# Fitting a nanobody to the helices of a bacterial integrase

How does a binder grip a small hydrophobic patch surrounded by charges? That was the problem posed by this site on a bacterial tyrosine-type recombinase/integrase, where exposed nonpolar side chains lay among acids, bases and stretches of accessible backbone. All structures and binding outcomes here were predicted by a model, not measured in experiments.

The target sequence: MLAWADIRPGDILKATRKTNYARVDAKDLPRLLNQIEVYPGAHVTRLAMKLMALTFVRTGELIGARWEEFDLPAARWDIPAERMKMRTPHIVPLATQTLEVLGMLRELSGNSEWVFPGDRNAKQHMSNNTILKCLERMGYKGEMTGHGFRGLASTILHEQGYAHEHIELQLAHAPRNAVSAAYNHALHLKARAKMMQDWTDFLELAQRGGKILPFEGAAA

The starting nanobody: QVQLVESGGGLVQAGGSLRLSCAASGSISSIYLMGWYRQAPGKQRDFLAVINEGGGTDYADSVKGRFTISRDNAKNTAYLQMNSLKVEDTAVYYCAAIVYGEYLIRYWGQGTQVTVSS

Predicted structure:
């Protein structure tokens, strides 16, 4: 697994060729978030990239999302075991900003079974390459992937002092114990919900700080 | 480690003004941005305003035109001027900062109470 102590942002970027380890430095995150915010392509695609950052699920888990998996009033997304790499269910607590994105998506694709319907074929979900191609068009070829958000989240949350166990649970990393596996996905849900709200608050703050251009002669 | 200390909160009548201060201290290399949030009882923490190192600002729509953020880089201090206060502005106001290091590290202040009476 990607342990924060063993991986630095620069080392991740140096190992980017044909792997899921590519990610930008944390210092570049505000710029990336702003580029996503102003992305000129389809609304559904822009919102998919935002949701990748906010939830840091795996790309396949995101693009295959079905509306039936979401309980918006309870602010949770339950990903069934058959859609997870580890074949155990996964709960994603939904922060305020994440619910806002889902509200916009519901206006765009609420009549589909897919949250992210395919551009050419709405009976299928978005292509696995769509997010990667968008990141490449923004200038991040070889420097960032959809999975790069997971490495960024792990590194930043550990540095900010969140519990390793909570971070690992939210990354849906495999447990070592069979008894733990049966209930692991629901452990510490209140703490994880707080962590996910704090994560999305951090992203919003960073994005807002990065979109502001200094003005010569202006105070504000 | 960086510490953020808010001050300037208190009781004020609707229509009044308050100025909050947030002083950053400790091992400060460079502050990328400073910002303000608020949290009313039983509600989520809401973003209000941010100012970056170059003086650029952004505001939540709910406070645009009433609140102004500013910054004194020499004192590592951010200010929030709050005008035309309403009862619904009652909350604990928190300062936040993101500091450059190898990573971007966010710090929170302890909060200062603002109470707006009708």
């Amino acid at each position: 697994m990607l342990a924060w102590a063993d991986i630095r942002p620069g080392d991740i970027l140096k190992a980017t060729r044909k792997t899921n380890y590519a990610r930008v430095d944390a210092k570049d995150l505000p710029r990336l978030l702003n580029q996503i915010e102003v992305y000129p392509g389809a609304h559904v695609t822009r919102l998919a990239m935002k949701l990748m950052a906010l939830t840091f699920v795996r790309t396949g888990e995101l693009i295959g999302a079905r509306w039936e998996e979401f309980d918006l009033p309870a602010a949770r997304w339950d990903i069934p075991a058959e859609r997870m790499k580890m074949r155990t269910p996964h709960i994603v607590p939904l922060a305020t900003q994440t619910l806002e994105v889902l509200g916009m998506l519901r206006e765009l694709s609420g009549n589909s079974e897919w949250v992210f319907p395919g551009d050419r074929n709405a009976k299928q979900h978005m292509s696995n390459n769509t997010i990667l191609k968008c990141l490449e068009r923004m200038g991040y070829k070889g420097e960032m992937t959809g999975h790069g958000f997971r490495g960024l989240a792990s590194t930043i949350l550990h540095e900010q002092g969140y519990a390793h166990e909570h971070i690992e649970l939210q990354l849906a990393h495999a447990p070592r114990n069979a008894v733990s596996a049966a209930y692991n996905h629901a452990l510490h849900l209140k703490a994880r919900a707080k962590m996910m709200q704090d994560w999305t608050d951090f992203l919003e703050l960073a994005q807002r700080g990065g979109k502001i251009l200094p003005f010569e002669g202006a105070a504000a | 480690q960086v510490q953020l200390v808010e001050s300037g909160g208190g009781l004020v009548q609707a229509g009044g003004s308050l100025r909050l201060s947030c002083a950053a201290s400790g091992s400060i290399s460079s502050i990328y941005l400073m910002g303000w949030y608020r949290q009313a009882p039983g509600k989520q923490r809401d973003f209000l305003a941010v100012i970056n190192e170059g003086g650029g600002t952004d505001y939540a729509d709910s406070v645009k035109g009433r609140f102004t953020i500013s910054r004194d880089n020499a004192k590592n201090t951010a200010y929030l001027q709050m005008n035309s206060l309403k009862v619904e502005d009652t909350a604990v106001y928190y300062c936040a900062a993101i500091v450059y290091g190898e990573y971007l590290i966010r710090y929170w202040g302890q909060g200062t109470q603002v109470t707006v009476s009708s």

Residues were numbered sequentially along each chain, without an antibody numbering scheme. At the start, the binder's three CDR loops and part of its framework faced the target around F202, L205 and A206. A script chose the changes, and each design was compared with the best so far, the incumbent.

## 1. G54→D and I105→R

For G54→D and I105→R, the model expected binding to rise, and this design became the incumbent. Position 54, in CDR2, made no lasting contact either way. In CDR3, I105 had rested against target E159, whereas arginine only grazed Q160. The binder shifted, bringing its Y32 against target A26 and F202. A positive charge may have suited the acidic neighbourhood, but no new salt bridge appeared to explain the gain.

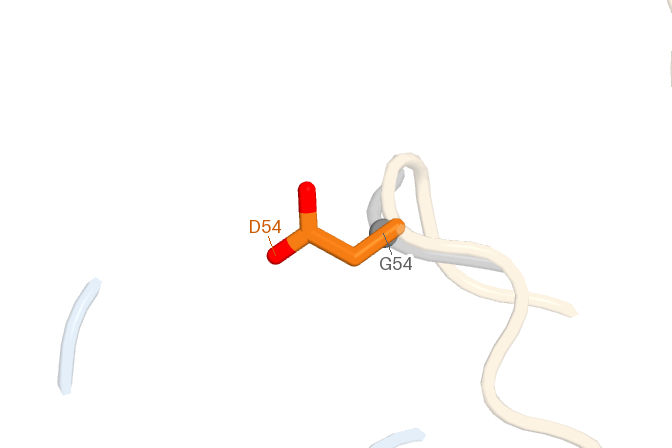
G54→D, with the old binder laid onto the new pose, the old side chain gray and the new orange; target residues, blue in close-ups, were too distant to draw. In every panel, a dashed line is a polar contact in that particular model; the text follows the consensus of the predictions, so the two can differ.

## 2. G55→D and R105→S

Making G55→D and R105→S in the binder greatly weakened predicted binding, so the incumbent stayed. CDR2 position 55 had no steady partner before or after. S105 formed a hydrogen bond with target E159, but the binder moved and its Y32 lost target A26 and F202. Both changes made the binder more negative, which may have been unwelcome near the target's acids.

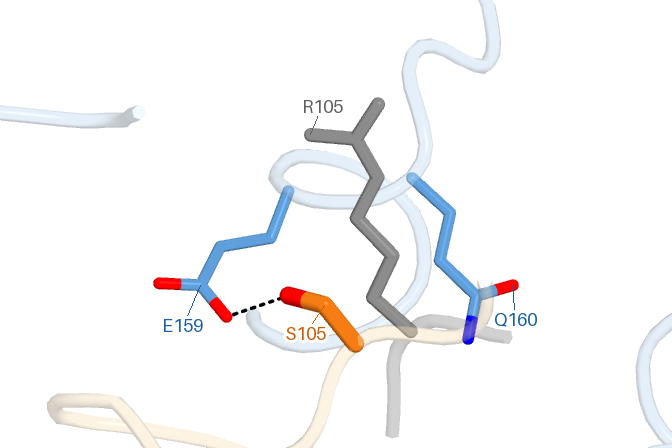
R105→S beside target E159 and Q160, with the old binder laid onto the new pose.

## 3. D58→S and Y59→N

D58→S and Y59→N left the nanobody a far weaker binder in the prediction, and both were dropped. In CDR2, D58 had formed salt bridges with target R208 and K211, while Y59 had brushed R208. The model could not place the variant reliably. Lost charge pairing was one possible cause, although the tyrosine might also have supported the loop.

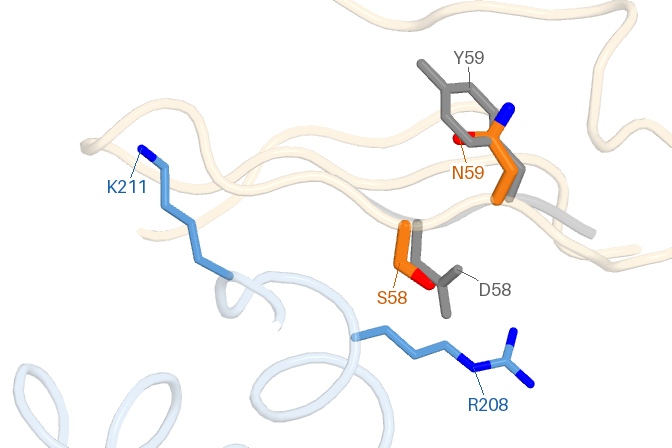
D58→S and Y59→N with target R208 and K211.

## 4. G56→D and R106→L

In the calculation, G56→D and R106→L appeared to boost binding, and both were kept. In CDR3, R106 had only skimmed target D201 and L205, while leucine settled against D201 and F202. In CDR2, position 56 went from grazing target G209 and K211 to lying against I212. A nonpolar side chain beside phenylalanine plausibly helped, but the whole binder also moved, and neither change was tested alone.

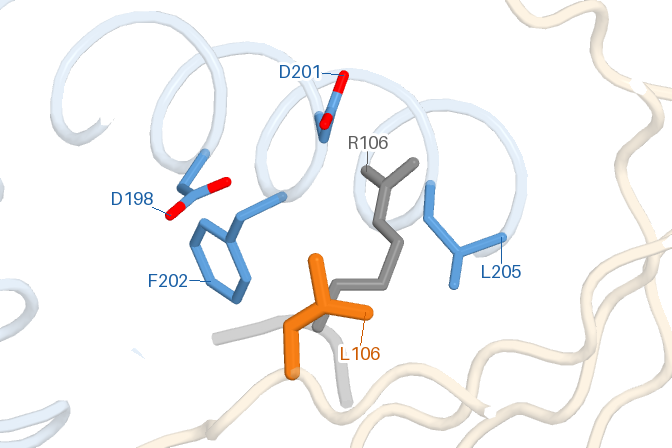
R106→L among target D198, D201, F202 and L205, with the old binder laid onto the new pose.

## 5. I98→N and L106→F

The computed verdict on I98→N and L106→F was a large loss of binding, and the incumbent stood. I98, in CDR3, had spanned target F202, L205 and A206; asparagine kept only F202. F106 gave up target D201 and reached I156 and Q160, and new salt bridges formed elsewhere. Those gains perhaps could not repay the cost of putting a polar amide on a hydrophobic patch.

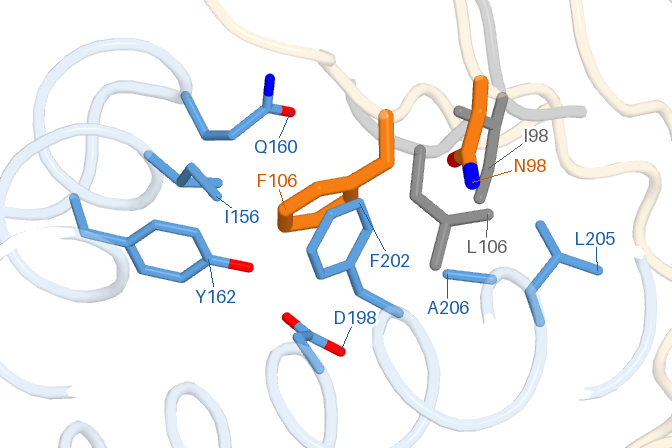
L106→F and I98→N with target I156, Q160, F202, L205 and A206.

## 6. L33→I and D58→N

With L33→I and D58→N, binding was expected to improve, giving a new incumbent. In CDR1, isoleucine retained target L205 and G209 and added A206. Position 58 exchanged a salt bridge with target K211 for a hydrogen bond to the backbone of R208. As the pose adjusted, binder N52 bonded to the backbone of target G209. A negative charge at 58 thus seemed dispensable, at least in this setting.

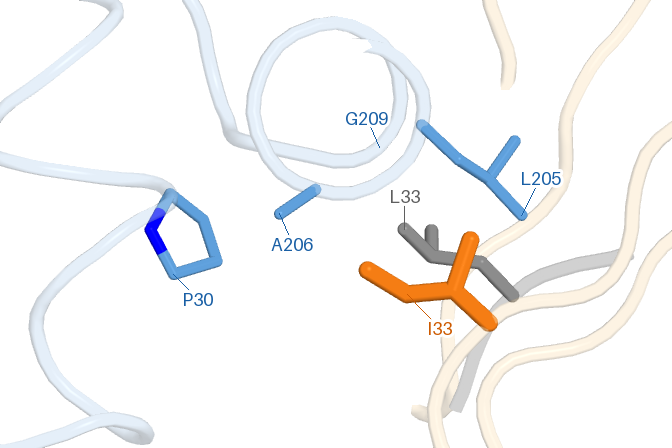
L33→I with target P30, L205, A206 and G209.

## 7. Y32→H, Y100→R and L104→N

Together, Y32→H, Y100→R and L104→N sharply weakened modelled binding and were discarded. In CDR1, histidine lost the tyrosine's hydrogen bond to the backbone of target K27 and scarcely reached P30. In CDR3, N104 gained target K27 but lost F202 and the bond from its own backbone to Q160. Position 100 had no steady partner either way. The losses at 32 or 104 could each have contributed.

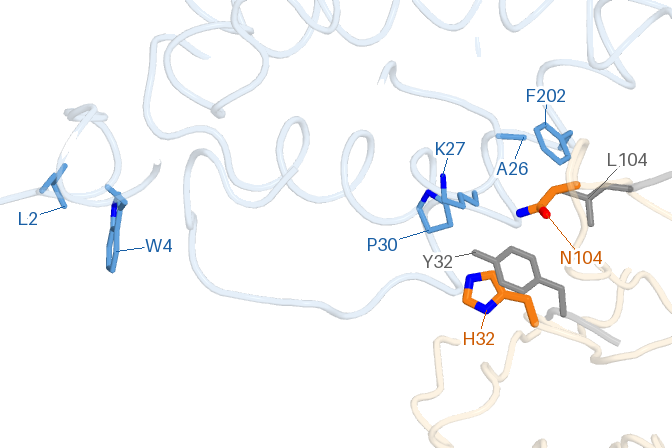
L104→N and Y32→H with target A26, K27, P30 and F202.

## 8. S30→D and I98→R

S30→D and I98→R made a much weaker predicted binder, and the incumbent remained. S30, in CDR1, had made no persistent contact, while I98 had covered the target's hydrophobic patch. No trustworthy pose emerged for the variant. The likelier difficulty was burying a long, charged arginine against target F202, L205 and A206.

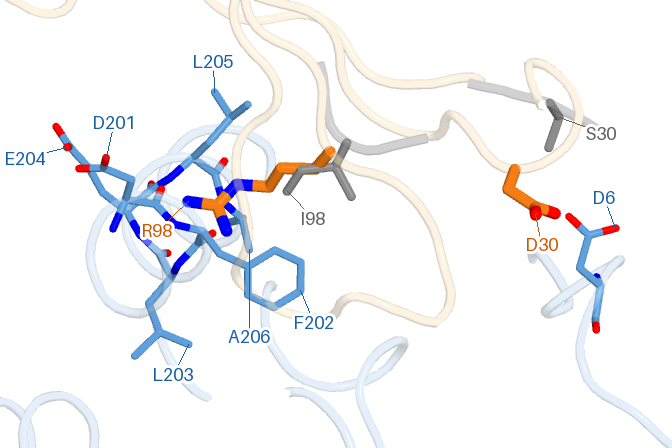
I98→R and S30→D with target D6 and D201 through A206, the variant laid onto the earlier design's pose.

## 9. V50→H and I98→L

According to the model, V50→H and I98→L severely compromised binding, so neither was kept. V50, in CDR2, had nestled against target L205, R208 and G209, next to the patch under binder I98. Again the variant could not be placed with confidence. Histidine may have been too large and polar, or leucine the wrong shape.

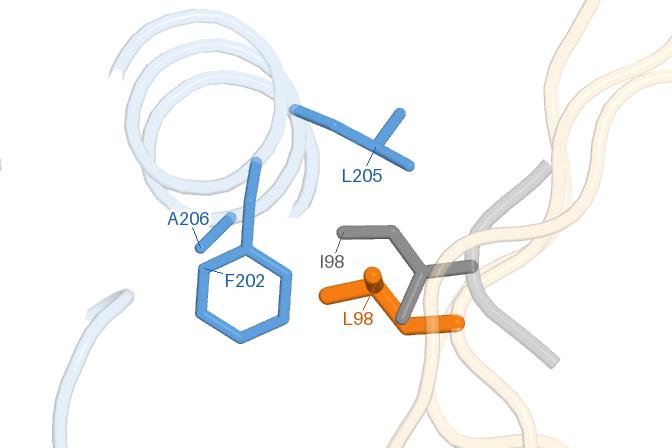
I98→L with target F202, L205 and A206.

## 10. I33→M and I98→W

I33→M and I98→W were computed to be strongly destabilizing for binding, and were set aside. Methionine reached target P30 and tryptophan reached A26, but both lost L205. The binder shifted, and its L106 left target D201. Both replacements were hydrophobic, which suggested that shape mattered here as well as greasiness.

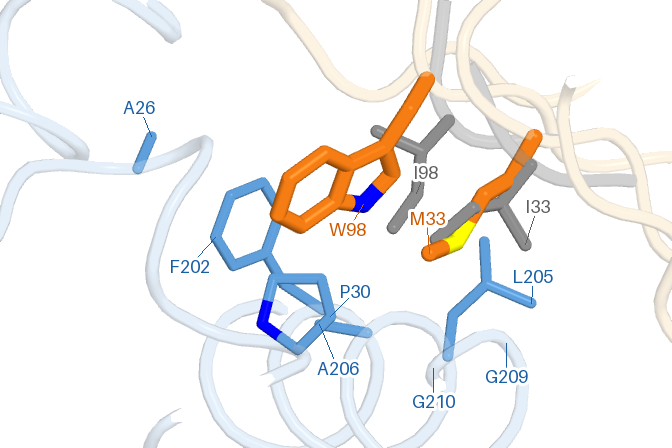
I33→M and I98→W with target A26, P30, F202, L205, A206 and G209.

## 11. Y103→I and L104→I

For Y103→I and L104→I, the model expected binding to hold about level, and the incumbent was retained. In CDR3, I103 stayed against target E159 and added Q160. I104 lost target F202 but kept A26 and its own backbone's bond to Q160. These positions apparently tolerated other nonpolar shapes, unless a gain at one offset a loss at the other.

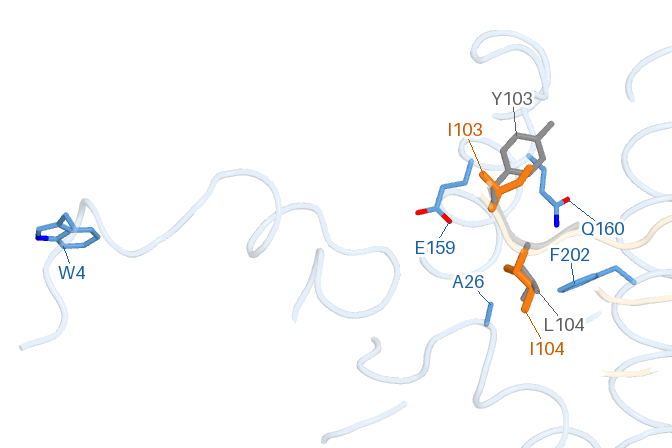
L104→I and Y103→I with target W4, A26, E159, Q160 and F202.

## 12. S29→A and I98→V

Introducing S29→A and I98→V cut predicted binding steeply, and the incumbent stayed. CDR1 position 29 had no steady contact in either form. Valine, just a methylene smaller than isoleucine, held target L205 but no longer reached F202 or A206. Binder Y32 also lost its bond to target K27. This pointed strongly to the reach of I98, although an indirect effect of S29→A remained possible.

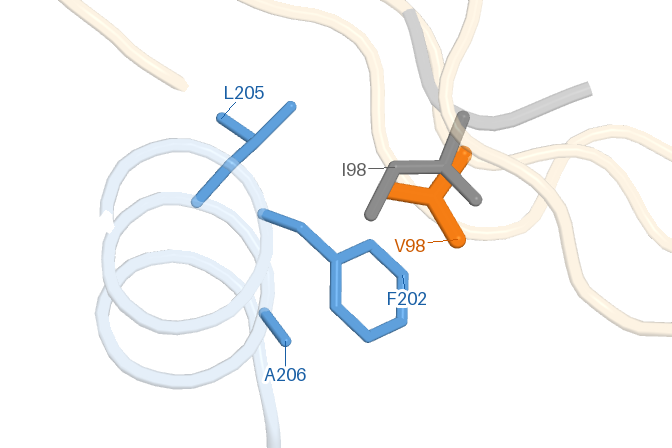
I98→V with target F202, L205 and A206.

## 13. V50→Q and R105→H

V50→Q and R105→H left a far poorer binder in the model and were not carried forward. Glutamine bonded to the backbone of target R208 but surrendered L205 and G209. H105 lay against target Q160, as arginine had. The pose moved, and binder N58 lost its own bond to target R208. Trading valine's nonpolar fit for a hydrogen bond may have been a poor bargain.

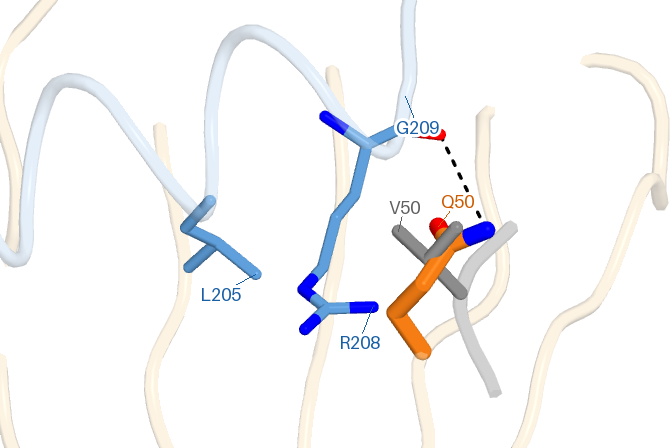
V50→Q with target L205, R208 and G209.

## 14. Y32→P, E53→D and Y100→D

Y32→P, E53→D and Y100→D appeared to strengthen computed binding, and this design took over as incumbent. Proline gave up the tyrosine's contacts with target K27 and P30, and CDR2 position 53 remained without a steady partner. Position 100, previously unengaged, now formed a salt bridge with target K27. That pairing was the most visible explanation, and it fitted the poor showing of the design with arginine there, though no variant isolated it.

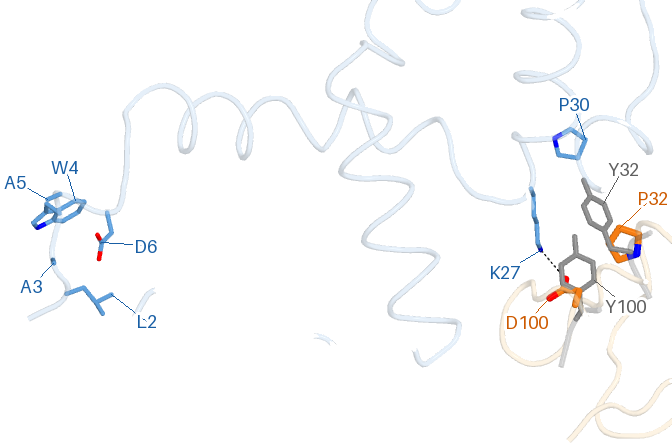
Y100→D and Y32→P with target L2 through D6, K27 and P30.

## 15. L104→H and R105→K

For L104→H and R105→K, the predicted verdict was much weaker binding, and the incumbent stood. Histidine kept target A26 and K27 but lost F202 and the bond from its own backbone to Q160. Lysine still touched target Q160, without arginine's hydrogen bond to that residue's backbone. Since design 11 had tolerated losing the F202 contact, the lost bonds or the added polarity at 104 seemed likelier causes.

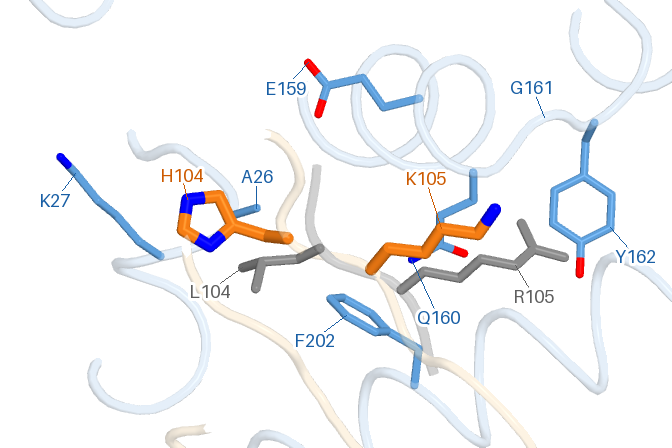
L104→H and R105→K with target A26, K27, E159, Q160 and F202.

## What the predictions favored

Design 14 was the best overall, with a confidently modelled interface and far better predicted binding than the start. It carried Y32→P, L33→I, E53→D, G54→D, G56→D, D58→N, Y100→D, I105→R and R106→L.

Its sequence: QVQLVESGGGLVQAGGSLRLSCAASGSISSIPIMGWYRQAPGKQRDFLAVINDDGDTNYADSVKGRFTISRDNAKNTAYLQMNSLKVEDTAVYYCAAIVDGEYLRLYWGQGTQVTVSS

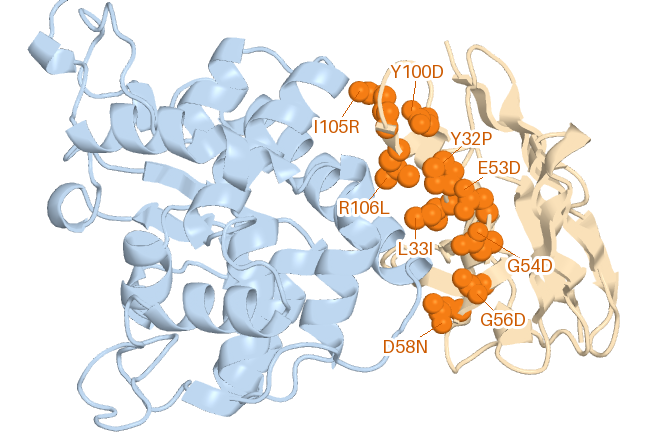
The final complex, with the target pale blue, the binder pale orange and side chains that differed from the start as orange spheres.

Above all, the predictions favored closely fitted aliphatic side chains over target F202, L205, A206 and G209. Binder I98 sat at the centre, flanked by I33, V50 and L106, with framework Y37, F47 and W108 alongside. Every design that replaced I98 fared far worse, whether the replacement was smaller, larger, differently branched or polar, although each also carried another change.

Around that core, they favored specific polar partners: binder N52 and N58 for the backbone of target G209 and R208, an acid at binder 100 for target K27, and arginine at binder 105 for target Q160. Binder 104 did best as leucine or isoleucine, with its backbone bonded to Q160, while 103 accepted tyrosine or isoleucine.

The choices to avoid, as far as combined changes could show, were polar replacements at binder 50 or 104, giving up the arginine at 105, and any disturbance of the isoleucine at 98.